Refining a minibinder against a bacterial single-stranded DNA-binding protein

The target is the single-stranded DNA-binding protein of an Actinomycetes bacterium.

Target sequence: MLSTTTITGRLTHAPELRQTPGGKDVTTLRVAVSDHRLDGATRFVDIDQWEQAAHHAYDHLTVGQEIAAEGLLDARPYVTDAGEPRVGWTLLRPRVEWGSKPLRDVSTERMMDEARRRREALQHPGTAPPPAA

Starting binder sequence: MTKTLEMVFEDGGNRYVFEVRYEYDDDDDEKDKLTATLRPKNDPDFEDYARVAEKFAYLFAKNRDEIKRQLREQ

Computed backbone of the complex, before any changes:
């Protein structure tokens, strides 16, 4: 039996579809994972979704979405241009679930996110929302 | 040129493979790429794996030039 790892966390940004040079559609889900046993330290795990799964994620996920995924966790130590050591985390052969019920379409979720931001702005009068685009 | 080095070790009751790959071209400094992976041989939880991986990222950064030098001499 292959060893797999389960992670849970929240999506750091809305998915964006891109195309590889080979013509395959992909989106990378970057999930912020915090473990209470690690003093609340946050690590970021990248999960690639391909073709139809990429489109499904693009259509249904938004920032802050809770993600659960299972796969083969892969650590890649590296050094930034500034000389800082880092670890790149990727979940290979992922099985991804975003809760027990899928989100509605992207436009609905974007409306709910906007409503949330407006409520938060009203609760904190000193924090003005950014100008409308 | 591509050179590799593999090290197997134990930490906290788990076994890991640290693999380094060095790709270089004597005529192009921008094709000088040193990469690494750390993979367990058994089932550490994420916390243990992350601790070891972060330790090795530090050691990898600290010893980068020496690793390149040794790999060139293989």
């Amino acid at each position: 039996m292959l060893s797999t790892t389960t992670i849970t966390g929240r999506l750091t940004h809305a998915p964006e579809l891109r195309q590889t040079p080979g013509g395959k559609d992909v989106t990378t889900l970057r999930v912020a994972v915090s473990d209470h046993r690690l003093d609340g330290a946050t690590r970021f795990v990248d999960i690639d979704q391909w073709e139809q799964a990429a489109h499904h994620a693009y259509d249904h996920l938004t920032v802050g979405q809770e993600i659960a995924a299972e796969g083969l966790l892969d650590a890649r130590p590296y050094v930034t241009d500034a000389g800082e050591p880092r670890v790149g985390w990727t979940l290979l052969r992922p099985r991804v679930e975003w809760g027990s019920k899928p989100l509605r379409d992207v436009s609905t979720e974007r409306m709910m996110d906007e409503a949330r931001r407006r409520r938060e702005a009203l609760q904190h009068p000193g924090t003005a929302p950014p100008p409308a685009a | 040129m591509t050179k590799t080095l593999e090290m197997v070790f134990e930490d906290g009751g788990n076994r890991y493979v640290f693999e380094v790959r060095y790709e270089y071209d004597d005529d192009d400094d921008e094709k000088d790429k040193l990469t690494a992976t750390l993979r367990p041989k058994n089932d550490p939880d994420f916390e243990d794996y992350a601790r070891v991986a972060e330790k090795f990222a530090y050691l990898f950064a600290k010893n980068r030039d020496e690793i390149k030098r040794q790999l060139r001499e293989q």

All structures and binding outcomes here are computed from models of the complex, and none is measured.

The first mutant makes two substitutions in the binder, Asp45→Tyr in a loop and Phe60→Ile in the first helix. It is predicted to bind far more weakly than the baseline, which is the starting design. Asp45 only grazes target Arg37, and tyrosine finds no stable partner. Phe60 lies against target Pro77 and Tyr78, whereas isoleucine meets Pro77 and Val79. Farther away, binder Arg39 loses its salt bridge to target Asp74. Either substitution could be responsible, and neither is kept.

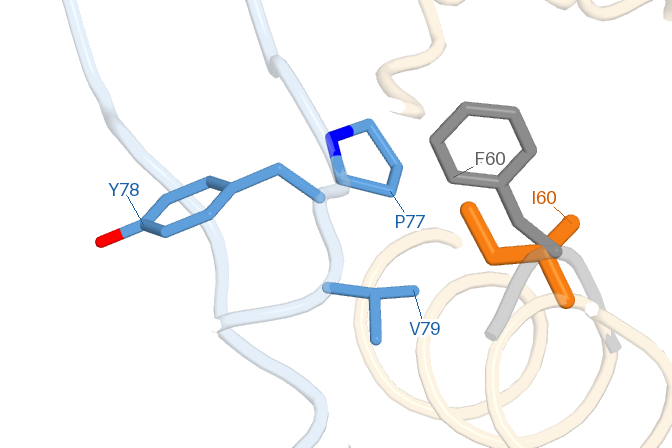
Phe60→Ile beside target Pro77, Tyr78 and Val79, with the old side chain gray, the new one orange and target residues blue. Only one of the repeated predictions is pictured each time, with dashes for its possible hydrogen bonds; the text counts only contacts that most of the models share.

For Phe46→Tyr with Glu47→Leu, both in the helix, the computed interface is far worse than that of the baseline. Phe46 nestles among target Ile7, Val33, Arg43, Val45, Leu73 and Trp89, and tyrosine retains only Leu73. Its hydroxyl may be hard to accommodate in this largely nonpolar pocket. Leu47 still touches target Leu38 but gives up the glutamate's salt bridge to target Arg37, so there are two plausible causes.

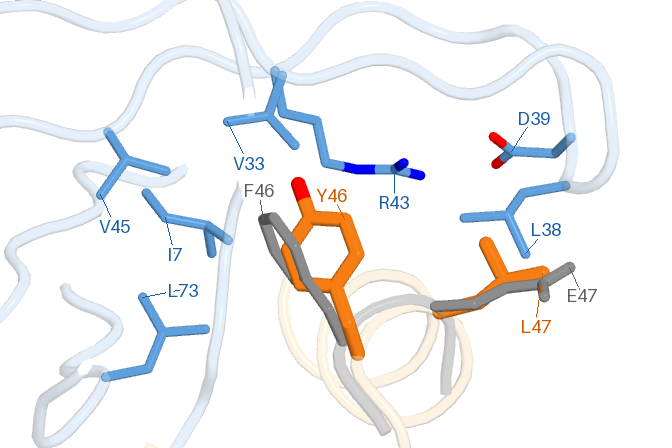
Phe46→Tyr and Glu47→Leu, with target Ile7, Val33, Leu38, Arg43, Val45 and Leu73.

Modelled binding deteriorates sharply after Ala50→Met. Both side chains rest against target Arg43 and Trp89, so the longer one gains no new partner. Meanwhile binder Phe46, one helical turn away, loses touch with target Ile7 and Arg43. The likely explanation is that extra bulk keeps the helix from seating closely.

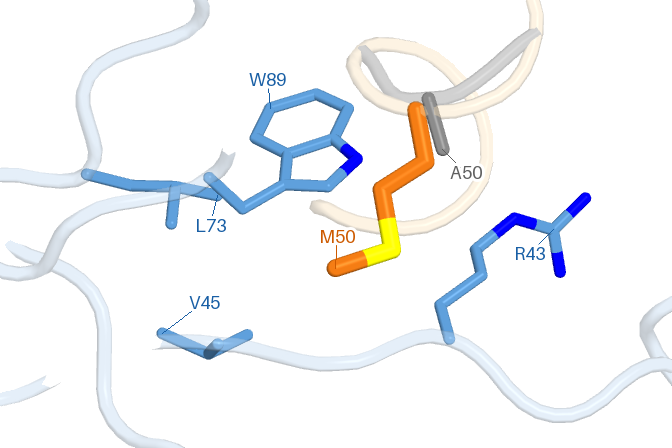
Ala50→Met, with target Arg43, Val45, Leu73 and Trp89.

Asp43→Glu with Ala57→Gly is predicted to weaken binding greatly. In the baseline, Asp43 hydrogen-bonds from the loop to target Ser3, and Ala57 sits on the helix against target Pro77 and Pro85. The mutant cannot be placed reliably on the target, so its contacts are unknown. Glutamate lengthens a polar side chain, while glycine removes a methyl group and tends to loosen helices, and either could matter.

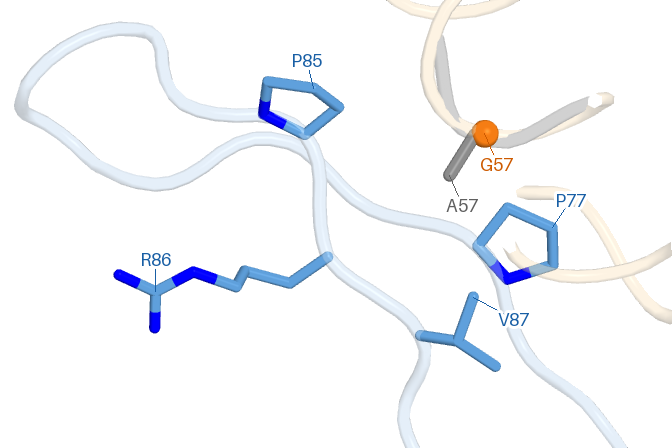
Ala57→Gly, laid onto the earlier design's pose, with target Pro77, Pro85, Arg86 and Val87.

The predicted interface for Ala50→Leu with Ala61→Phe is also much poorer than the baseline's. These helix alanines face target Arg43 and Trp89, and target Val79 and Pro85, respectively. With both enlarged, the model finds no dependable binding arrangement. Crowding at position 50 would agree with the methionine result, although the phenylalanine may contribute.

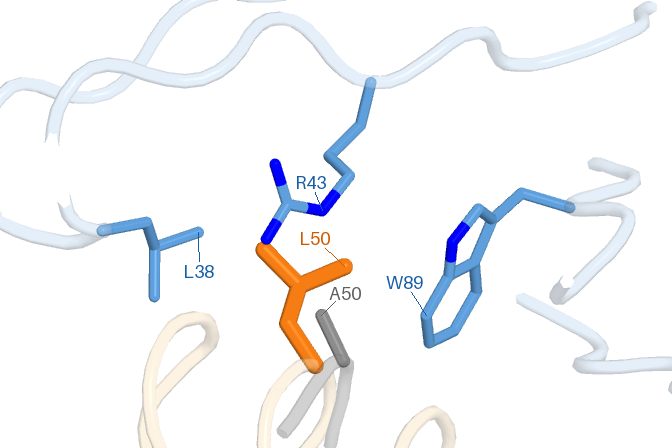
Ala50→Leu, with target Leu38, Arg43 and Trp89.

After Tyr49→Trp, expected binding falls steeply. From the helix, Tyr49 lies against target Leu73, Ala75 and Trp89 and hydrogen-bonds to the backbone of the first two. The mutant's position on the target is uncertain, but the broad double ring of tryptophan may simply be too large for this site.

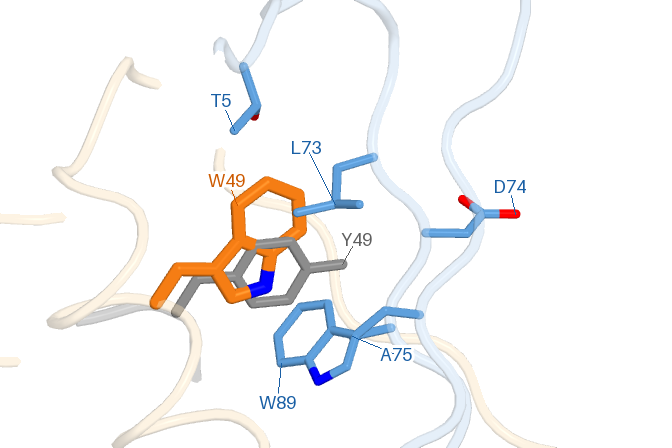
Tyr49→Trp, with target Thr5, Leu73, Asp74, Ala75 and Trp89.

In the computational screen, Thr37→Gly with Leu38→Lys weakens binding severely. Both belong to the binder's third strand, where Thr37 touches target Arg76 and Leu38 makes a backbone-to-backbone hydrogen bond with target Ala75. No trustworthy complex emerges. Lysine could form the same backbone bond in principle, but a flexible glycine and the loss of a hydrophobic side chain may unsettle the strand that presents it.

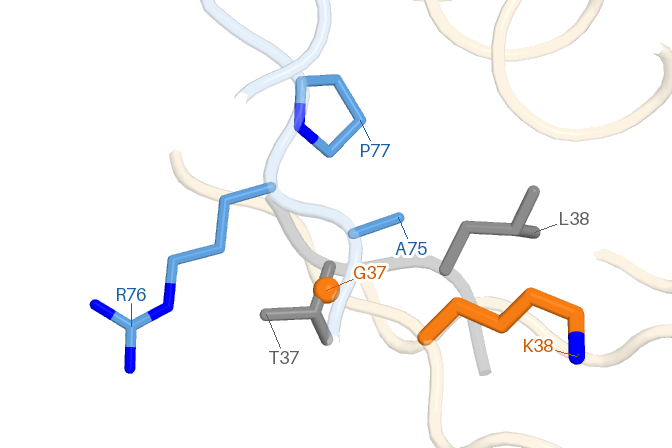
Thr37→Gly and Leu38→Lys, with target Ala75, Arg76 and Pro77.

Ala57→Ser gives a computed interface far inferior to the baseline's. The alanine's methyl group lies against target Pro77 and Pro85, and with serine the docking becomes unreliable. Proline rings offer a hydroxyl no hydrogen-bonding partner, which may explain why so small an addition costs so much.

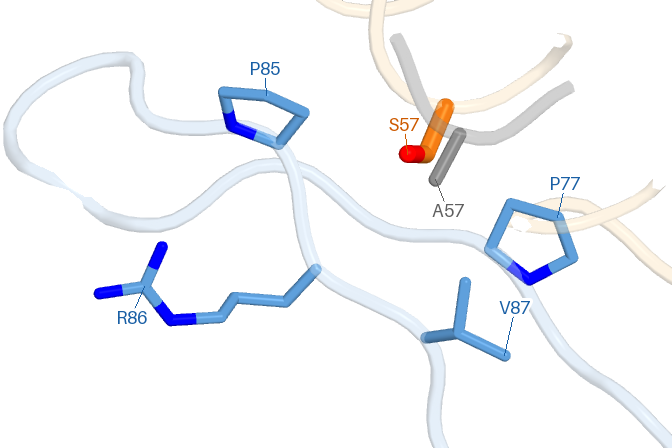
Ala57→Ser, with target Pro77, Pro85, Arg86 and Val87.

Predicted binding drops heavily after Glu47→Ile with Ala50→Asp. Isoleucine cannot reproduce the salt bridge between Glu47 and target Arg37, and aspartate puts a larger, charged group where alanine meets target Arg43 and Trp89. The nearby arginine evidently does not rescue the pair, though without a credible model of the complex the two effects cannot be separated.

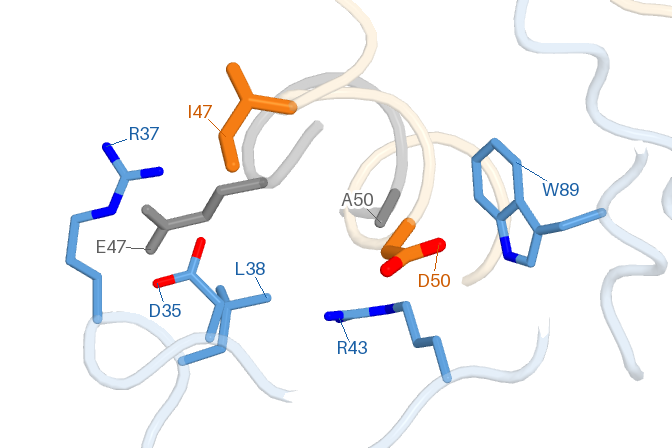
Glu47→Ile and Ala50→Asp, laid onto the earlier design's pose, with target Asp35, Arg37, Leu38, Arg43 and Trp89.

Ala57→Thr is predicted to weaken binding drastically, and again the binder has no well-defined placement. Threonine brings both a hydroxyl and a branch to the spot beside target Pro77 and Pro85. Together with the serine and glycine mutants, this suggests that the site suits a small, nonpolar, helix-favoring residue.

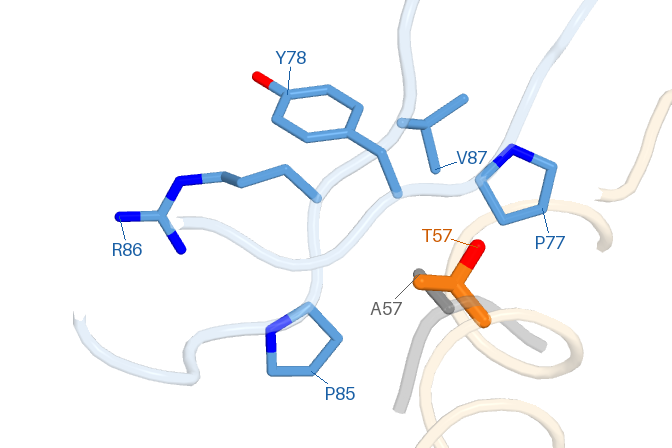
Ala57→Thr, with target Pro77, Tyr78, Pro85, Arg86 and Val87.

With Glu54→Gln, the modelled interface is worse than the baseline's, though by less than in the preceding mutants. Glu54 reaches from the helix to form a salt bridge with target Arg43. Glutamine, similar in size but neutral, loses that bridge and only brushes target Pro85 and Val87. Binder Phe46 also slips away from target Ile7 and Val45. The charge therefore seems to help hold the helix in place.

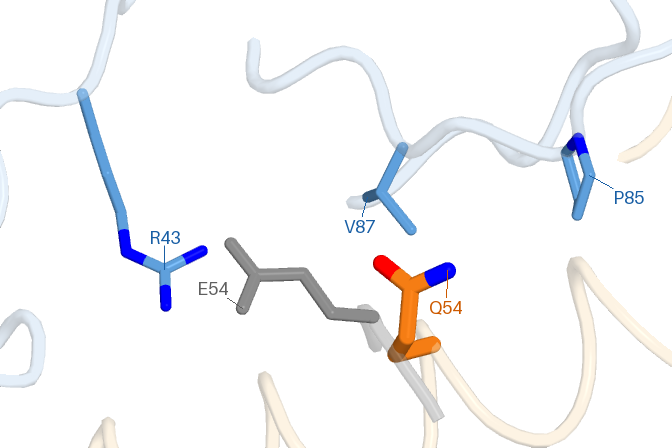
Glu54→Gln, with target Arg43, Pro85 and Val87.

Computed binding improves after Asp43→Ser. The aspartate hydrogen-bonds to target Ser3, whereas serine bonds to the backbone of target Thr4. A short, neutral side chain may let the binder's loop settle better along the start of the target chain. Other contacts shift too: binder Glu47 trades packing against target Arg37 and Leu38 for Asp35 and His36, and binder Ala57 loses target Pro85. This mutant becomes the baseline.

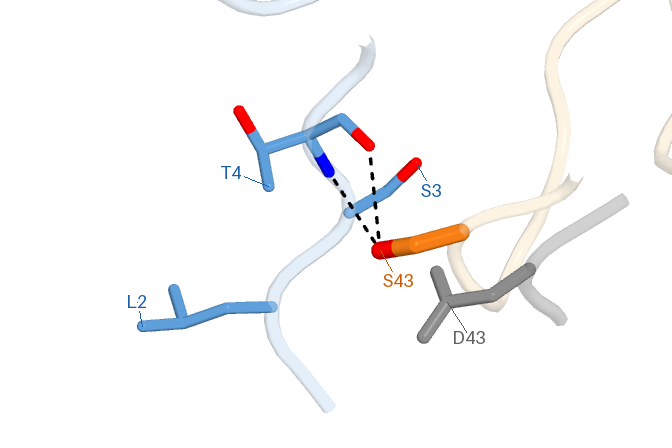
Asp43→Ser, with target Leu2, Ser3 and Thr4.

Tyr58→Arg is predicted to leave binding essentially unchanged. In this baseline, the helix residue Tyr58 leans on target Pro85, and arginine does the same, presumably through the nonpolar part of its side chain. The contact apparently needs no aromatic ring. Tyrosine stays.

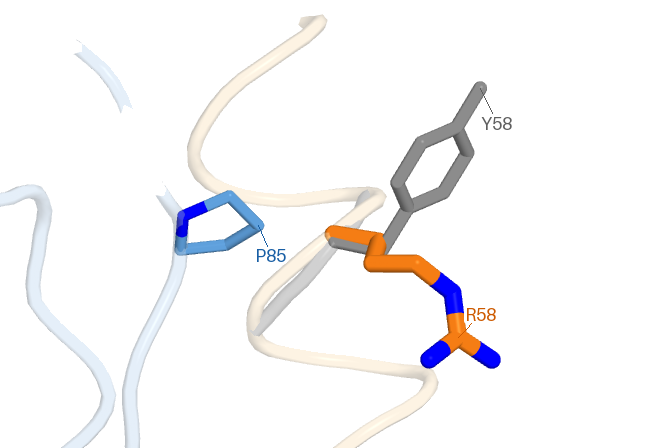
Tyr58→Arg, with target Pro85.

For Lys41→Leu with Tyr49→Met, the predicted interface is better than that of the baseline. The loop residue at position 41 barely reaches the target in either form. Met49 gives up the tyrosine's hydrogen bonds and its contact with target Ala75, but still packs against target Leu73 and Trp89. Nearby, binder Pro40 gains contact with target Leu72 and Leu73, and binder Pro44 gains a backbone hydrogen bond to target Thr5, while Glu47 lets go of target His36. A slimmer, flexible residue at position 49 may allow the loop to approach more closely, but the credit belongs to the pair. Both join Ser43 in the new baseline.

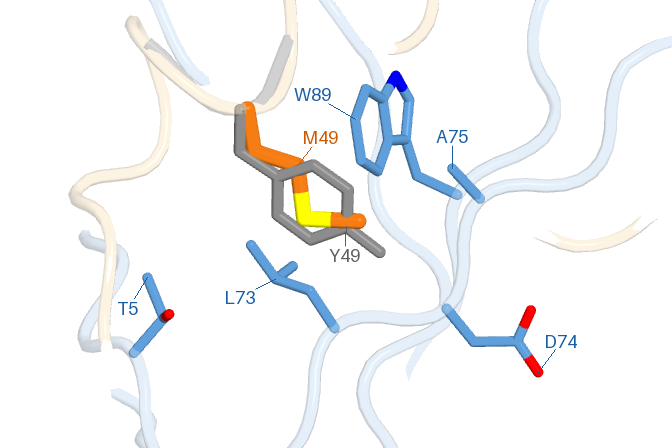
Tyr49→Met, with target Thr5, Leu73, Asp74, Ala75 and Trp89.

Modelled binding remains comparable after Glu54→Asp with Phe60→Met. Aspartate preserves the salt bridge to target Arg43, and methionine takes over the phenylalanine's contact with target Pro77. Binder Ala57 and Ala61 gain packing against target Pro85 as Tyr58 loses it. Set beside the glutamine mutant, this suggests that charge matters more than length at position 54. The baseline is retained.

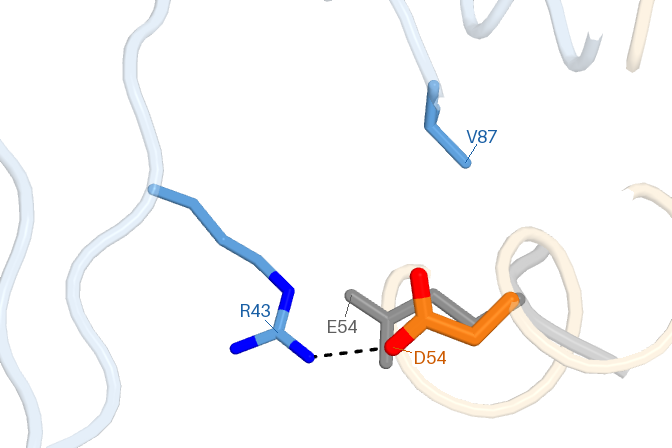
Glu54→Asp, with target Arg43 and Val87.

Met49→Leu with Ala61→Tyr is predicted to weaken binding. Leucine keeps the methionine's partners, target Leu73 and Trp89, and tyrosine packs against target Val79 and Pro85, which alanine only skims in this baseline. Binder Ala50 and Arg51 also gain contact with target Leu38. However, binder Pro40 loses target Leu73, and Phe46 loses target Val45. Either substitution may shift the helix, and the added contacts evidently do not compensate. Neither is kept.

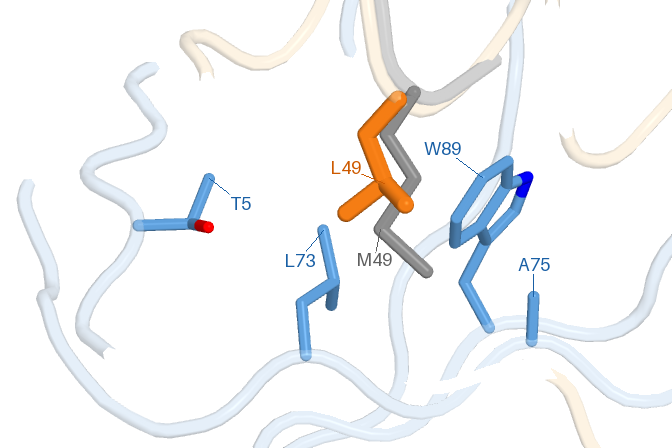
Met49→Leu, with target Thr5, Leu73, Ala75 and Trp89.

Tyr58→Arg, now made on the baseline carrying Leu41 and Met49, gives a computed interface about equal to that baseline's. Both side chains again rest on target Pro85, so the tolerance holds in two backgrounds. Tyr58 remains.

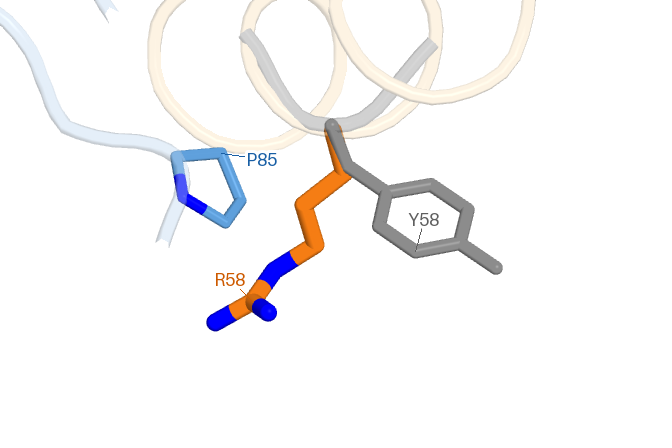
Tyr58→Arg, with target Pro85.

After Asn42→Glu with Glu47→Asp, expected binding stays about the same. Loop position 42 hydrogen-bonds to target Ser3 through its backbone, which either residue can do. Asp47 keeps the salt bridge to target Arg37 and adds a contact with target Leu38, but like glutamate it sits near the negative charge of target Asp35. With the main interactions preserved and no clear gain, the baseline stands.

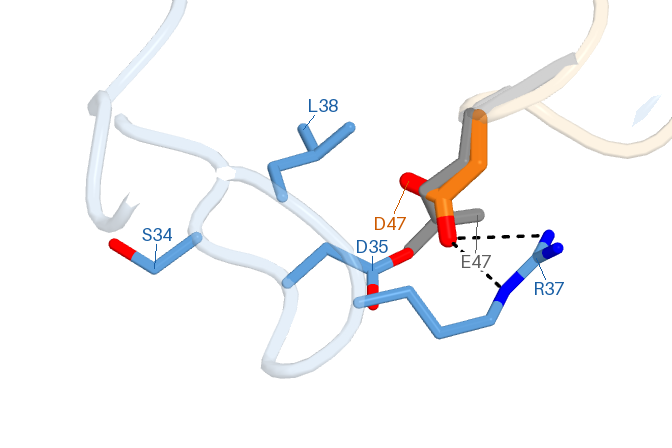
Glu47→Asp, with target Ser34, Asp35, Arg37 and Leu38.

The best design overall carries Lys41→Leu, Asp43→Ser and Tyr49→Met. It is predicted to bind far better than the starting design, and its interface is modelled with confidence.

Final binder sequence: MTKTLEMVFEDGGNRYVFEVRYEYDDDDDEKDKLTATLRPLNSPDFEDMARVAEKFAYLFAKNRDEIKRQLREQ

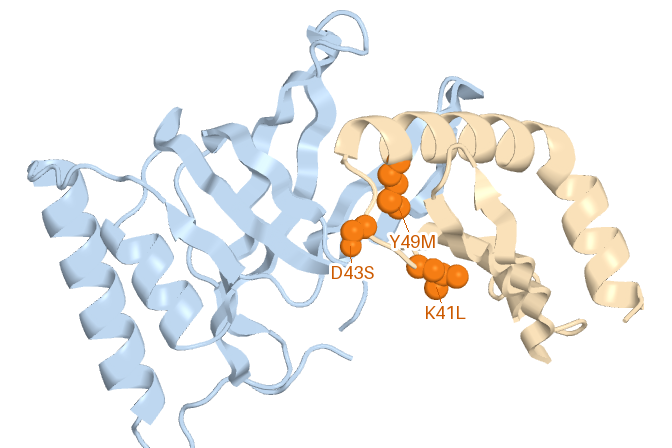
The whole final complex, with the target pale blue, the binder pale orange and the side chains that differ from the start as orange spheres.

For this target, the predictions favor a closely seated helix with Phe46 in the pocket around target Ile7, Val33, Val45, Leu73 and Trp89. They favor alanine at binder positions 50 and 53 against target Trp89, and at 57 against target Pro77, although 53 was never varied. Methionine serves at position 49 when paired with Leu41. Acidic residues at binder positions 47 and 54 complement target Arg37 and Arg43, and either aspartate or glutamate appears acceptable. Binder positions 58 and 60 show some latitude, with arginine and methionine, respectively, keeping the contacts to target prolines.

Beside the helix, the models favor an intact binder strand, with Leu38 bonded to the backbone of target Ala75 and Arg39 paired with target Asp74, followed by a loop that runs along target Ser3 to Thr5 with a small serine at position 43. They argue against extra bulk at binder position 50, tryptophan at 49, a hydroxyl at 57 and loss of the charge at 54. Tyrosine at 46, nonpolar residues at 47 and aromatic rings at 61 also look unfavorable, though each was seen only alongside another substitution.